A small protein that binds the exposed edge of a β-sheet must replace the water around unpaired backbone groups while fitting its side chains to an uneven mixture of apolar and charged neighbours. The site considered here, on the cell envelope integrity TolA C-terminal domain-containing protein from Pantoea, poses this problem to a 64-residue minibinder.

Target sequence: MKKTLTFICLILLAGCQTHTKQTPGKALSFPTALEIKNQCESETPQQVGSRELHVWMCQSVTAIESRFFDADKYQGKTCDIVITQPLGMQPTNVNAEGGDPALCTVALEATEQAINSGTFPMRPATLKDKFILHFAPEGG

Starting binder sequence: RRRERFRRRAREARRRARSDEVVIVLEPRSDGSPSPALYDDDDDLIAYLFDRDDGDLWTLAEFL

All structures and binding effects described here are computed, not measured. In the starting model, binder Val22, Ile24, Leu26 and Pro28 form backbone hydrogen bonds along target residues Ile132 to Glu138. Each step makes substitutions in the current lead, the best binder up to that point.

## Step 1: Leu26 and Leu64

With Leu26Met and Leu64Ile in place, the binder is predicted roughly to match the current lead, which is retained. Met26 keeps leucine's backbone pairing and its contacts with target Val61, Ile64, Leu133 and Phe135, and also reaches Glu65 and His134. Binder residue 64 makes no lasting contact in either form. The pocket appears to tolerate a flexible apolar chain.

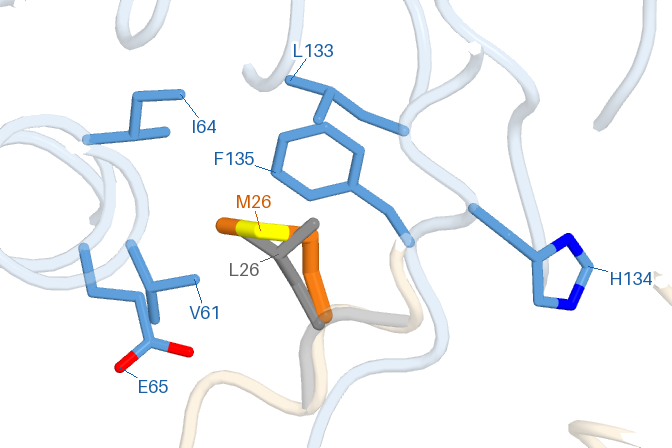
Leu26Met near target Val61, Ile64, Leu133 and Phe135, with the old side chain in gray, the new in orange and target residues in blue. In every panel, a dashed line is a polar contact in that particular model; some don't hold up in repeat predictions, and the text doesn't count them.

## Step 2: Ser35

Given Ser35Ala, the variant is expected to fall short of the current lead in binding the target. The loop serine only grazes target Glu65, yet the variant cannot be placed reliably. So marginal a contact does not explain the loss.

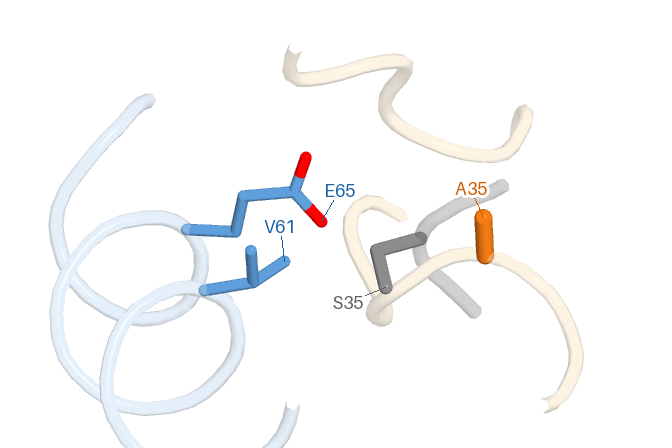
Ser35Ala beside target Val61 and Glu65.

## Step 3: Arg18

Arg18Asn is worth a look, because it greatly improves predicted binding, and it is carried forward. Arg18 holds a positive charge near target Lys130, whereas Asn18 has no persistent partner. The binder shifts, bringing its Arg9 against target His134 and Ala136 and its Arg16 against target Asp80, while some loop contacts lapse. Relief of charge repulsion plausibly contributes.

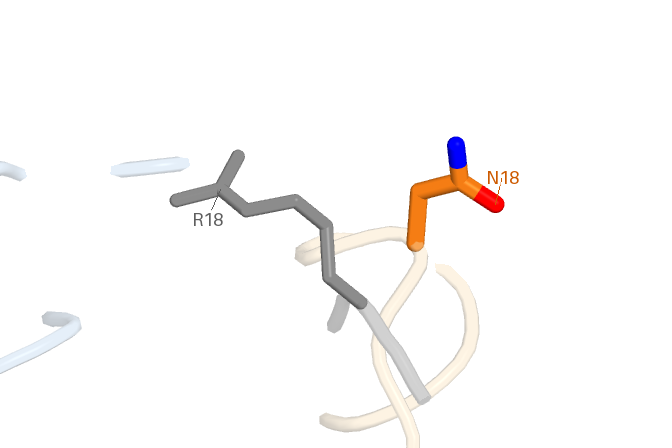
Arg18Asn, with the earlier binder superimposed on the new pose.

## Step 4: Tyr48 and Phe50

With Tyr48Pro and Phe50Leu in place, the modelled binder underperforms the current lead by a wide margin. Both aromatic residues rest against target Met57, and the variant has no dependable binding pose. Proline lacks an amide hydrogen and may disrupt the binder's third strand, although the substitutions are not tested separately.

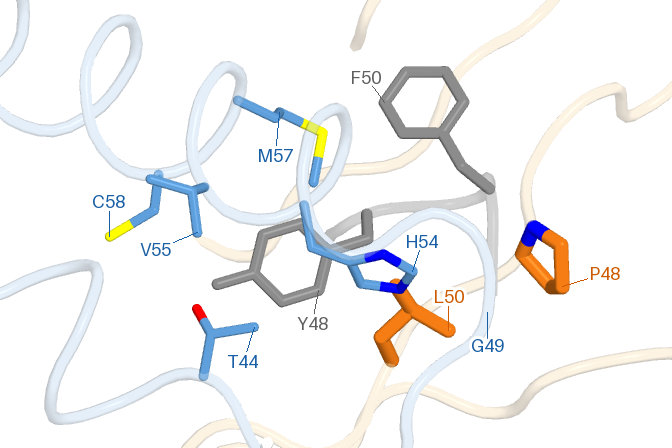
Tyr48Pro and Phe50Leu, overlaid on the earlier pose near target His54, Met57 and Cys58.

## Step 5: Arg9 and Leu49

Given Arg9Tyr and Leu49Tyr, the variant is expected to surpass the current lead in binding, and both are kept. On the binder's helix, Tyr9 preserves packing against target His134 and Ala136 but gives up arginine's hydrogen bond to the Gly139 backbone. Leu49 brushes target Met57, while Tyr49 has no stable contact in this model. An aromatic ring may suit the histidine surface, but the gain belongs to the pair.

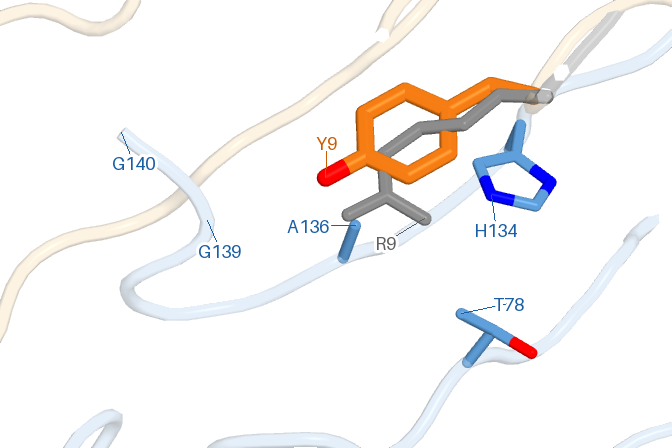
Arg9Tyr beside target His134, Ala136 and Gly139.

## Step 6: Ala13, Glu27 and Phe50

The combination of Ala13Ser, Glu27Leu and Phe50Tyr merits attention, because it severely impairs predicted binding. In the lead, Ala13 lies against target Ile132 and His134, Glu27 meets target Ala136 and Gly139, and Phe50 has no regular partner. The variant's placement is uncertain. A hydroxyl may be unwelcome on the helix's packing face, though any of the changes could be responsible.

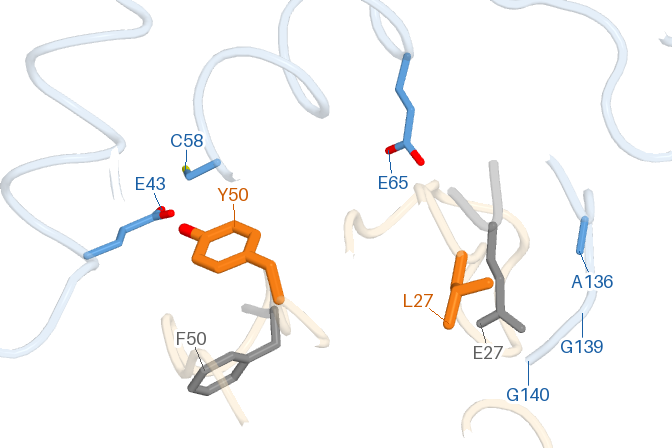
Glu27Leu and Phe50Tyr, overlaid on the earlier pose with target Cys58, Ala136 and Gly139.

## Step 7: Ala17, Glu21 and Arg29

With Ala17Tyr, Glu21Asp and Arg29Lys in place, the binder is predicted to underperform the current lead badly. Ala17 and Glu21 both touch target Ile132, Glu21 also meets target Lys130, and Arg29 skims target Ala71 and Glu138. No convincing complex emerges for the variant, perhaps because tyrosine needs far more room than alanine.

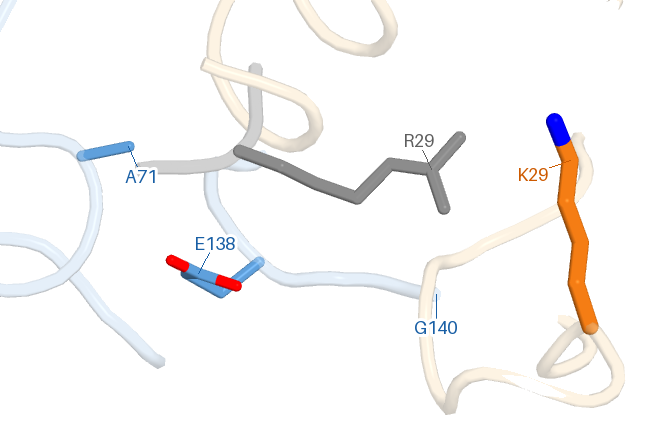
Arg29Lys, overlaid on the earlier pose near target Ala71 and Glu138.

## Step 8: Ala17 and Ala47

Given Ala17Lys and Ala47Tyr, binding is expected to fall far short of the current lead's, and the variant's pose is unresolved. Ala47 has no consistent contact beforehand, whereas Ala17 sits on target Ile132. A long, charged chain may fit poorly against that apolar residue, but a cost from Tyr47 cannot be excluded.

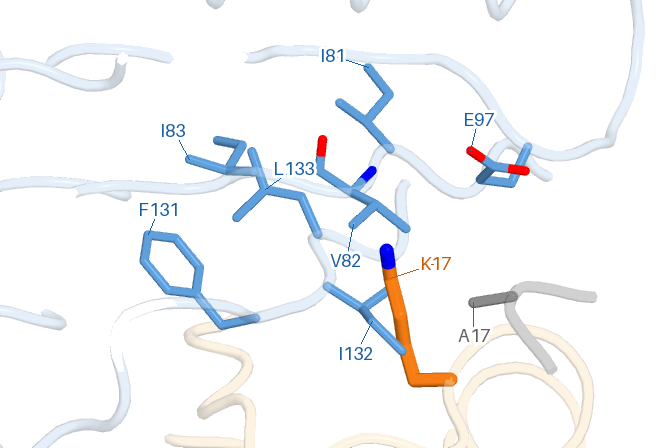
Ala17Lys, overlaid on the earlier pose near target Val82, Glu97 and Ile132.

## Step 9: Ile24, Leu26 and Tyr49

The set Ile24Val, Leu26Val and Tyr49Leu is worth examining, because it sharply weakens computed binding. In the lead, Ile24 contacts target Trp56, Phe131 and Leu133, and Leu26 fills the adjoining pocket. Valine favors strands but is shorter, so it may leave this surface underfilled. The variant has no reliable pose, and the reversion at binder position 49 may also contribute.

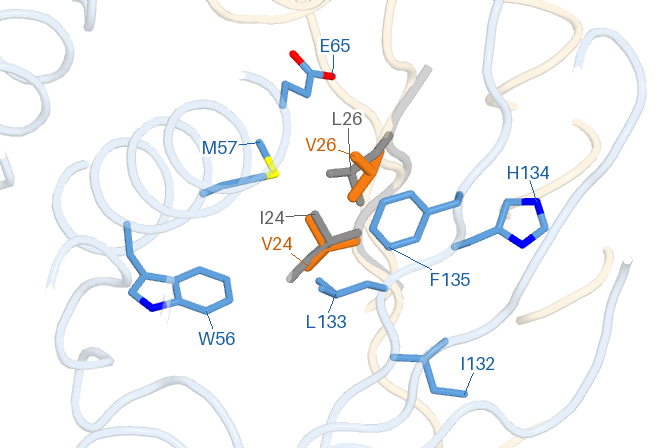
Ile24Val and Leu26Val with target Trp56, Met57, Leu133 and Phe135.

## Step 10: Glu21, Pro34 and Ile46

With Glu21Asp, Pro34Ala and Ile46Leu in place, the binder is predicted to outperform the current lead, and replaces it. Asp21 retains contact with target Lys130 and Ile132 and adds a salt bridge to the lysine. Leu46 settles against target Leu53, where Ile46 only brushed target Met57, and Ala34 comes just within reach of target Glu65. Binder Pro36 also gains contact with target Met57 and Val61. Charge pairing and apolar packing may both help.

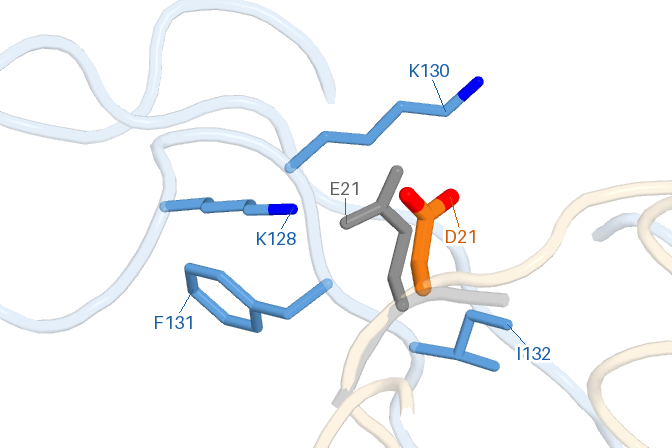
Glu21Asp beside target Lys128, Lys130 and Ile132.

## Step 11: Asp51

Given Asp51Ser, the variant is expected to bind less well than the current lead. Neither residue engages the target persistently. Elsewhere, binder Val22, Ile24 and Glu27 lose contact with target Phe131, Met57 and Ala136, respectively, and binder Glu12 approaches the like charge of target Asp80. The effect seems indirect.

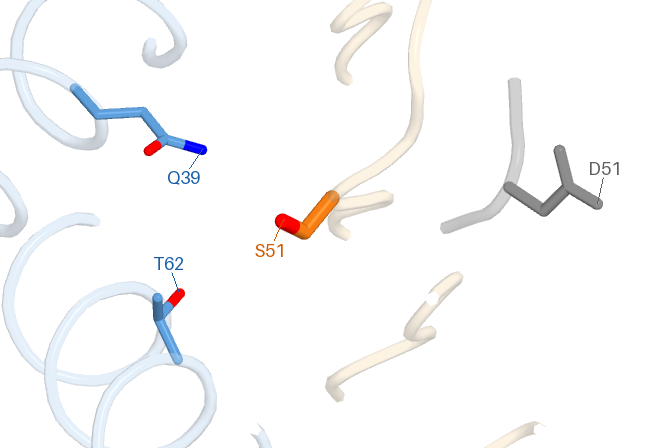
Asp51Ser with target Gln39 and Thr62, the earlier binder superimposed on the new pose.

## Step 12: Tyr9 and Ser19

The pairing of Tyr9Glu and Ser19Val deserves a look, because it greatly impairs modelled binding. Glu9 still touches target His134 but loses Ala136. Val19 packs against target Val82, Lys130 and Ile132, more than serine does, yet binder Asp21 loses its salt bridge and binder Arg16 its hydrogen bond to target Thr78. The added packing apparently fails to offset these losses.

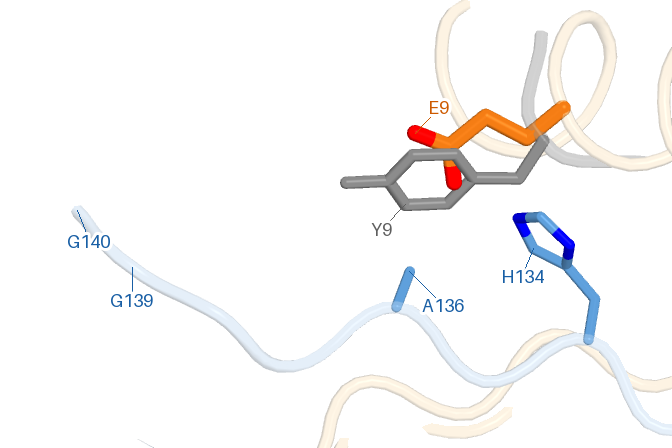
Tyr9Glu beside target His134 and Ala136.

## Step 13: Leu26

With Leu26Ile in place, the binder underperforms the current lead in the prediction. Backbone pairing and contacts with target Val61, Leu133 and Phe135 survive, and Glu65 is added. However, binder Val22 parts from target Phe131, and binder Leu46 from target Leu53. Branching next to the backbone may alter how the strand seats.

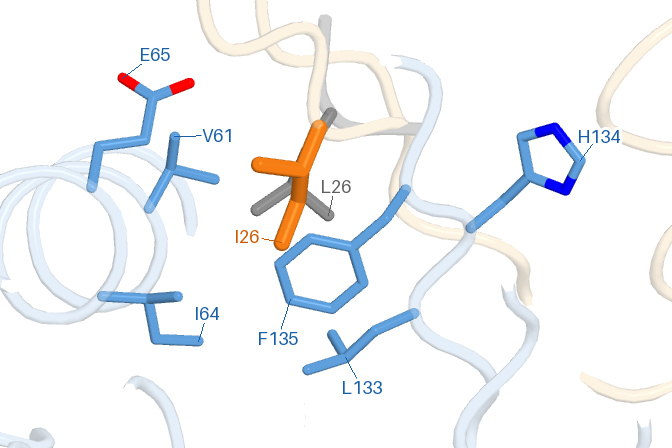
Leu26Ile among target Val61, Glu65, Leu133 and Phe135.

## Step 14: Ala17 and Ile24

Given Ala17Leu and Ile24Leu, the variant is expected to fall far below the current lead in binding. Leu17 extends beyond target Ile132 to Asp80 and Glu97, while Leu24 keeps its backbone bonds but loses target Trp56 and Phe131. The binder shifts, and its salt bridge to target Lys130 breaks. Either extra bulk or altered branching could displace it.

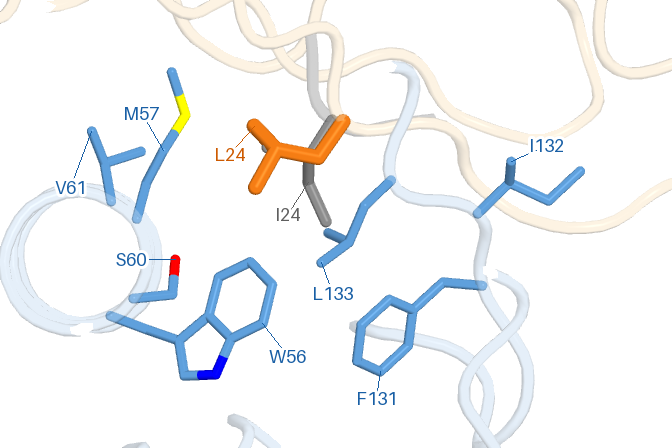
Ile24Leu among target Trp56, Met57, Phe131 and Leu133.

## Step 15: Ala17

Ala17Leu alone is worth considering, because it strongly reduces predicted binding. The binder again shifts, and Leu17 holds no lasting contact where alanine touched target Ile132. Packing against target Phe131 by Val22, and against target Leu53 by Leu46, also goes. Together with the tyrosine and lysine variants, this suggests that the position has room only for a small side chain.

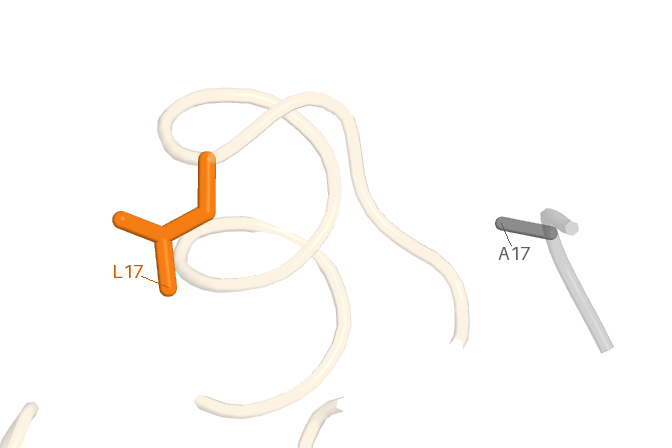
Ala17Leu, with the earlier binder superimposed on the new pose.

## Step 16: Asn18

With Asn18Gly in place, the binder is predicted to trail the current lead by a large margin, and it cannot be positioned with confidence. Asn18 has no steady partner, so contacts offer no explanation. Glycine may make the loop too flexible; simply lacking arginine's charge is evidently insufficient.

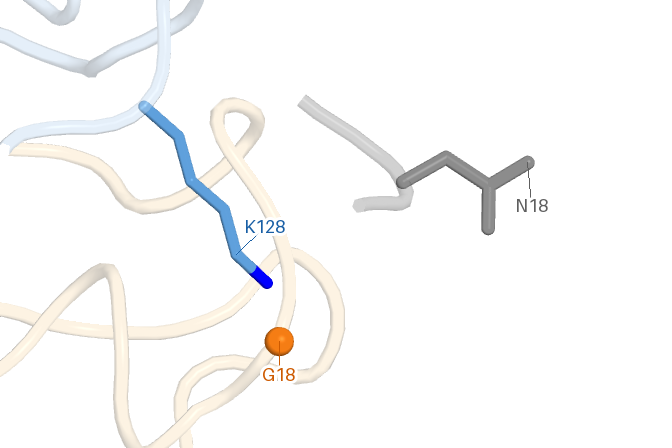
Asn18Gly, overlaid on the earlier pose near target Lys128.

## Step 17: Ser30 and Pro36

Given Ser30Pro and Pro36Ala, the variant is expected to bind far more weakly than the current lead. It adopts a different pose, with binder residue 30 moving from target Asp72 to Pro45, and Ala36 losing proline's contacts with target Met57 and Val61. Since proline constrains the backbone, relocating it probably reshapes the loop.

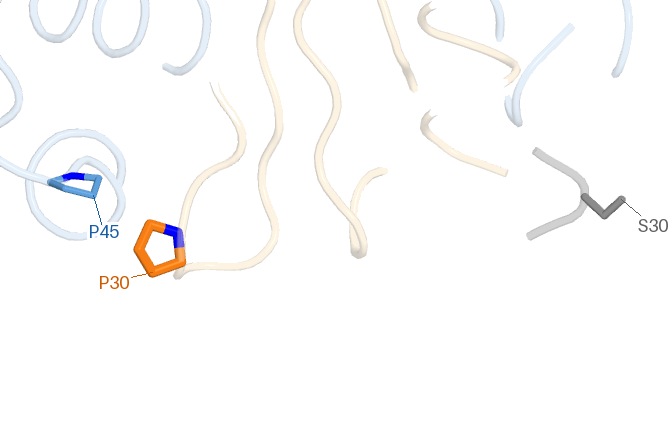
Ser30Pro near target Pro45, with the earlier binder superimposed on the new pose.

## Step 18: Phe63

Phe63Tyr is worth noting, because it impairs predicted binding. The substitution adds only a hydroxyl near the binder's C-terminus, and neither ring touches the target consistently. The contacts leave this result unexplained.

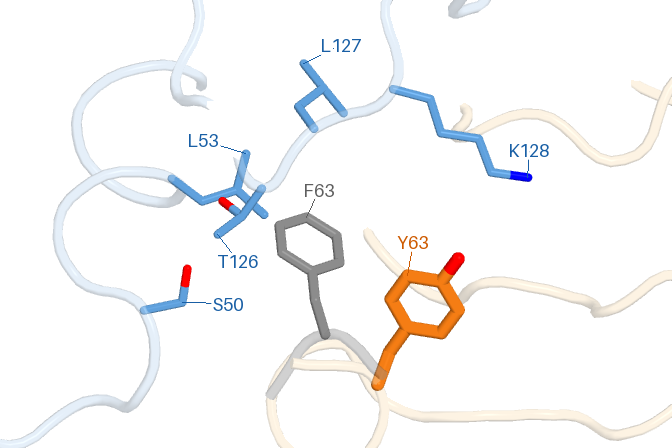
Phe63Tyr with target Leu53, Leu127 and Lys128.

## Step 19: Arg16, Leu26 and Leu38

With Arg16Asn, Leu26Tyr and Leu38Tyr in place, the modelled binder greatly underperforms the current lead and has no well-defined pose. Arg16 forms a salt bridge with target Asp80 and a hydrogen bond with Thr78, Leu26 occupies its apolar pocket, and Leu38 rests on target Leu53. Asparagine cannot supply the charge, and the tyrosines may be too large, but their shares cannot be separated.

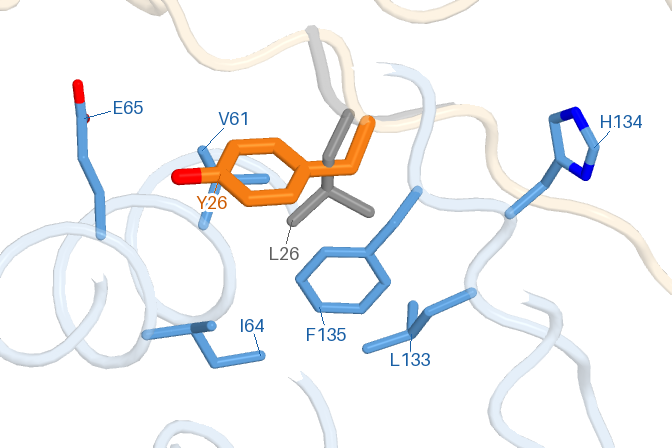
Leu26Tyr among target Val61, Ile64, Leu133 and Phe135.

## The resulting design

The best design overall is that of step 10, which carries Arg9Tyr, Arg18Asn, Glu21Asp, Pro34Ala, Ile46Leu and Leu49Tyr. It is predicted to bind far better than the starting binder, through a confidently modelled interface.

Final binder sequence: RRRERFRRYAREARRRANSDDVVIVLEPRSDGSASPALYDDDDDLLAYYFDRDDGDLWTLAEFL

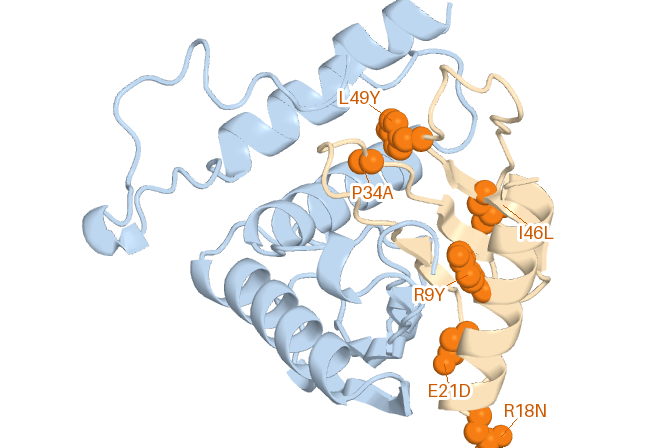
The final complex, with the target in pale blue, the binder in pale orange and the substituted side chains as orange spheres.

The predictions favor a binder whose residues 22 to 28 pair with the target's backbone from Ile132 to Glu138 and present apolar side chains of the appropriate shape. Binder Ile24 covers target Trp56, Met57, Phe131 and Leu133, while binder Leu26 meets target Val61, Leu133 and Phe135. Methionine appears acceptable at position 26, whereas isoleucine is disfavored.

On the binder's helix, the favored design has alanine at positions 13 and 17, Tyr9 against target His134, and Arg16 paired with target Asp80. The following loop has neutral Asn18, and Asp21 paired with target Lys130. Against the target's helix, binder Pro36, Leu38 and Leu46 supply apolar packing. In the final model, binder Tyr49 also lies against target His54, Met57 and Cys58 and hydrogen-bonds to Thr44. Many of these preferences rest on combined substitutions and remain provisional.

The clearest predicted liabilities in the binder are bulk at position 17 and arginine or glycine at position 18. Shortening the central strand's apolar residues, placing proline in the third strand and moving the proline at position 36 also appear risky. Even binder Ser35, Asp51 and Phe63, with little or no direct contact, are favored over the modest replacements tried.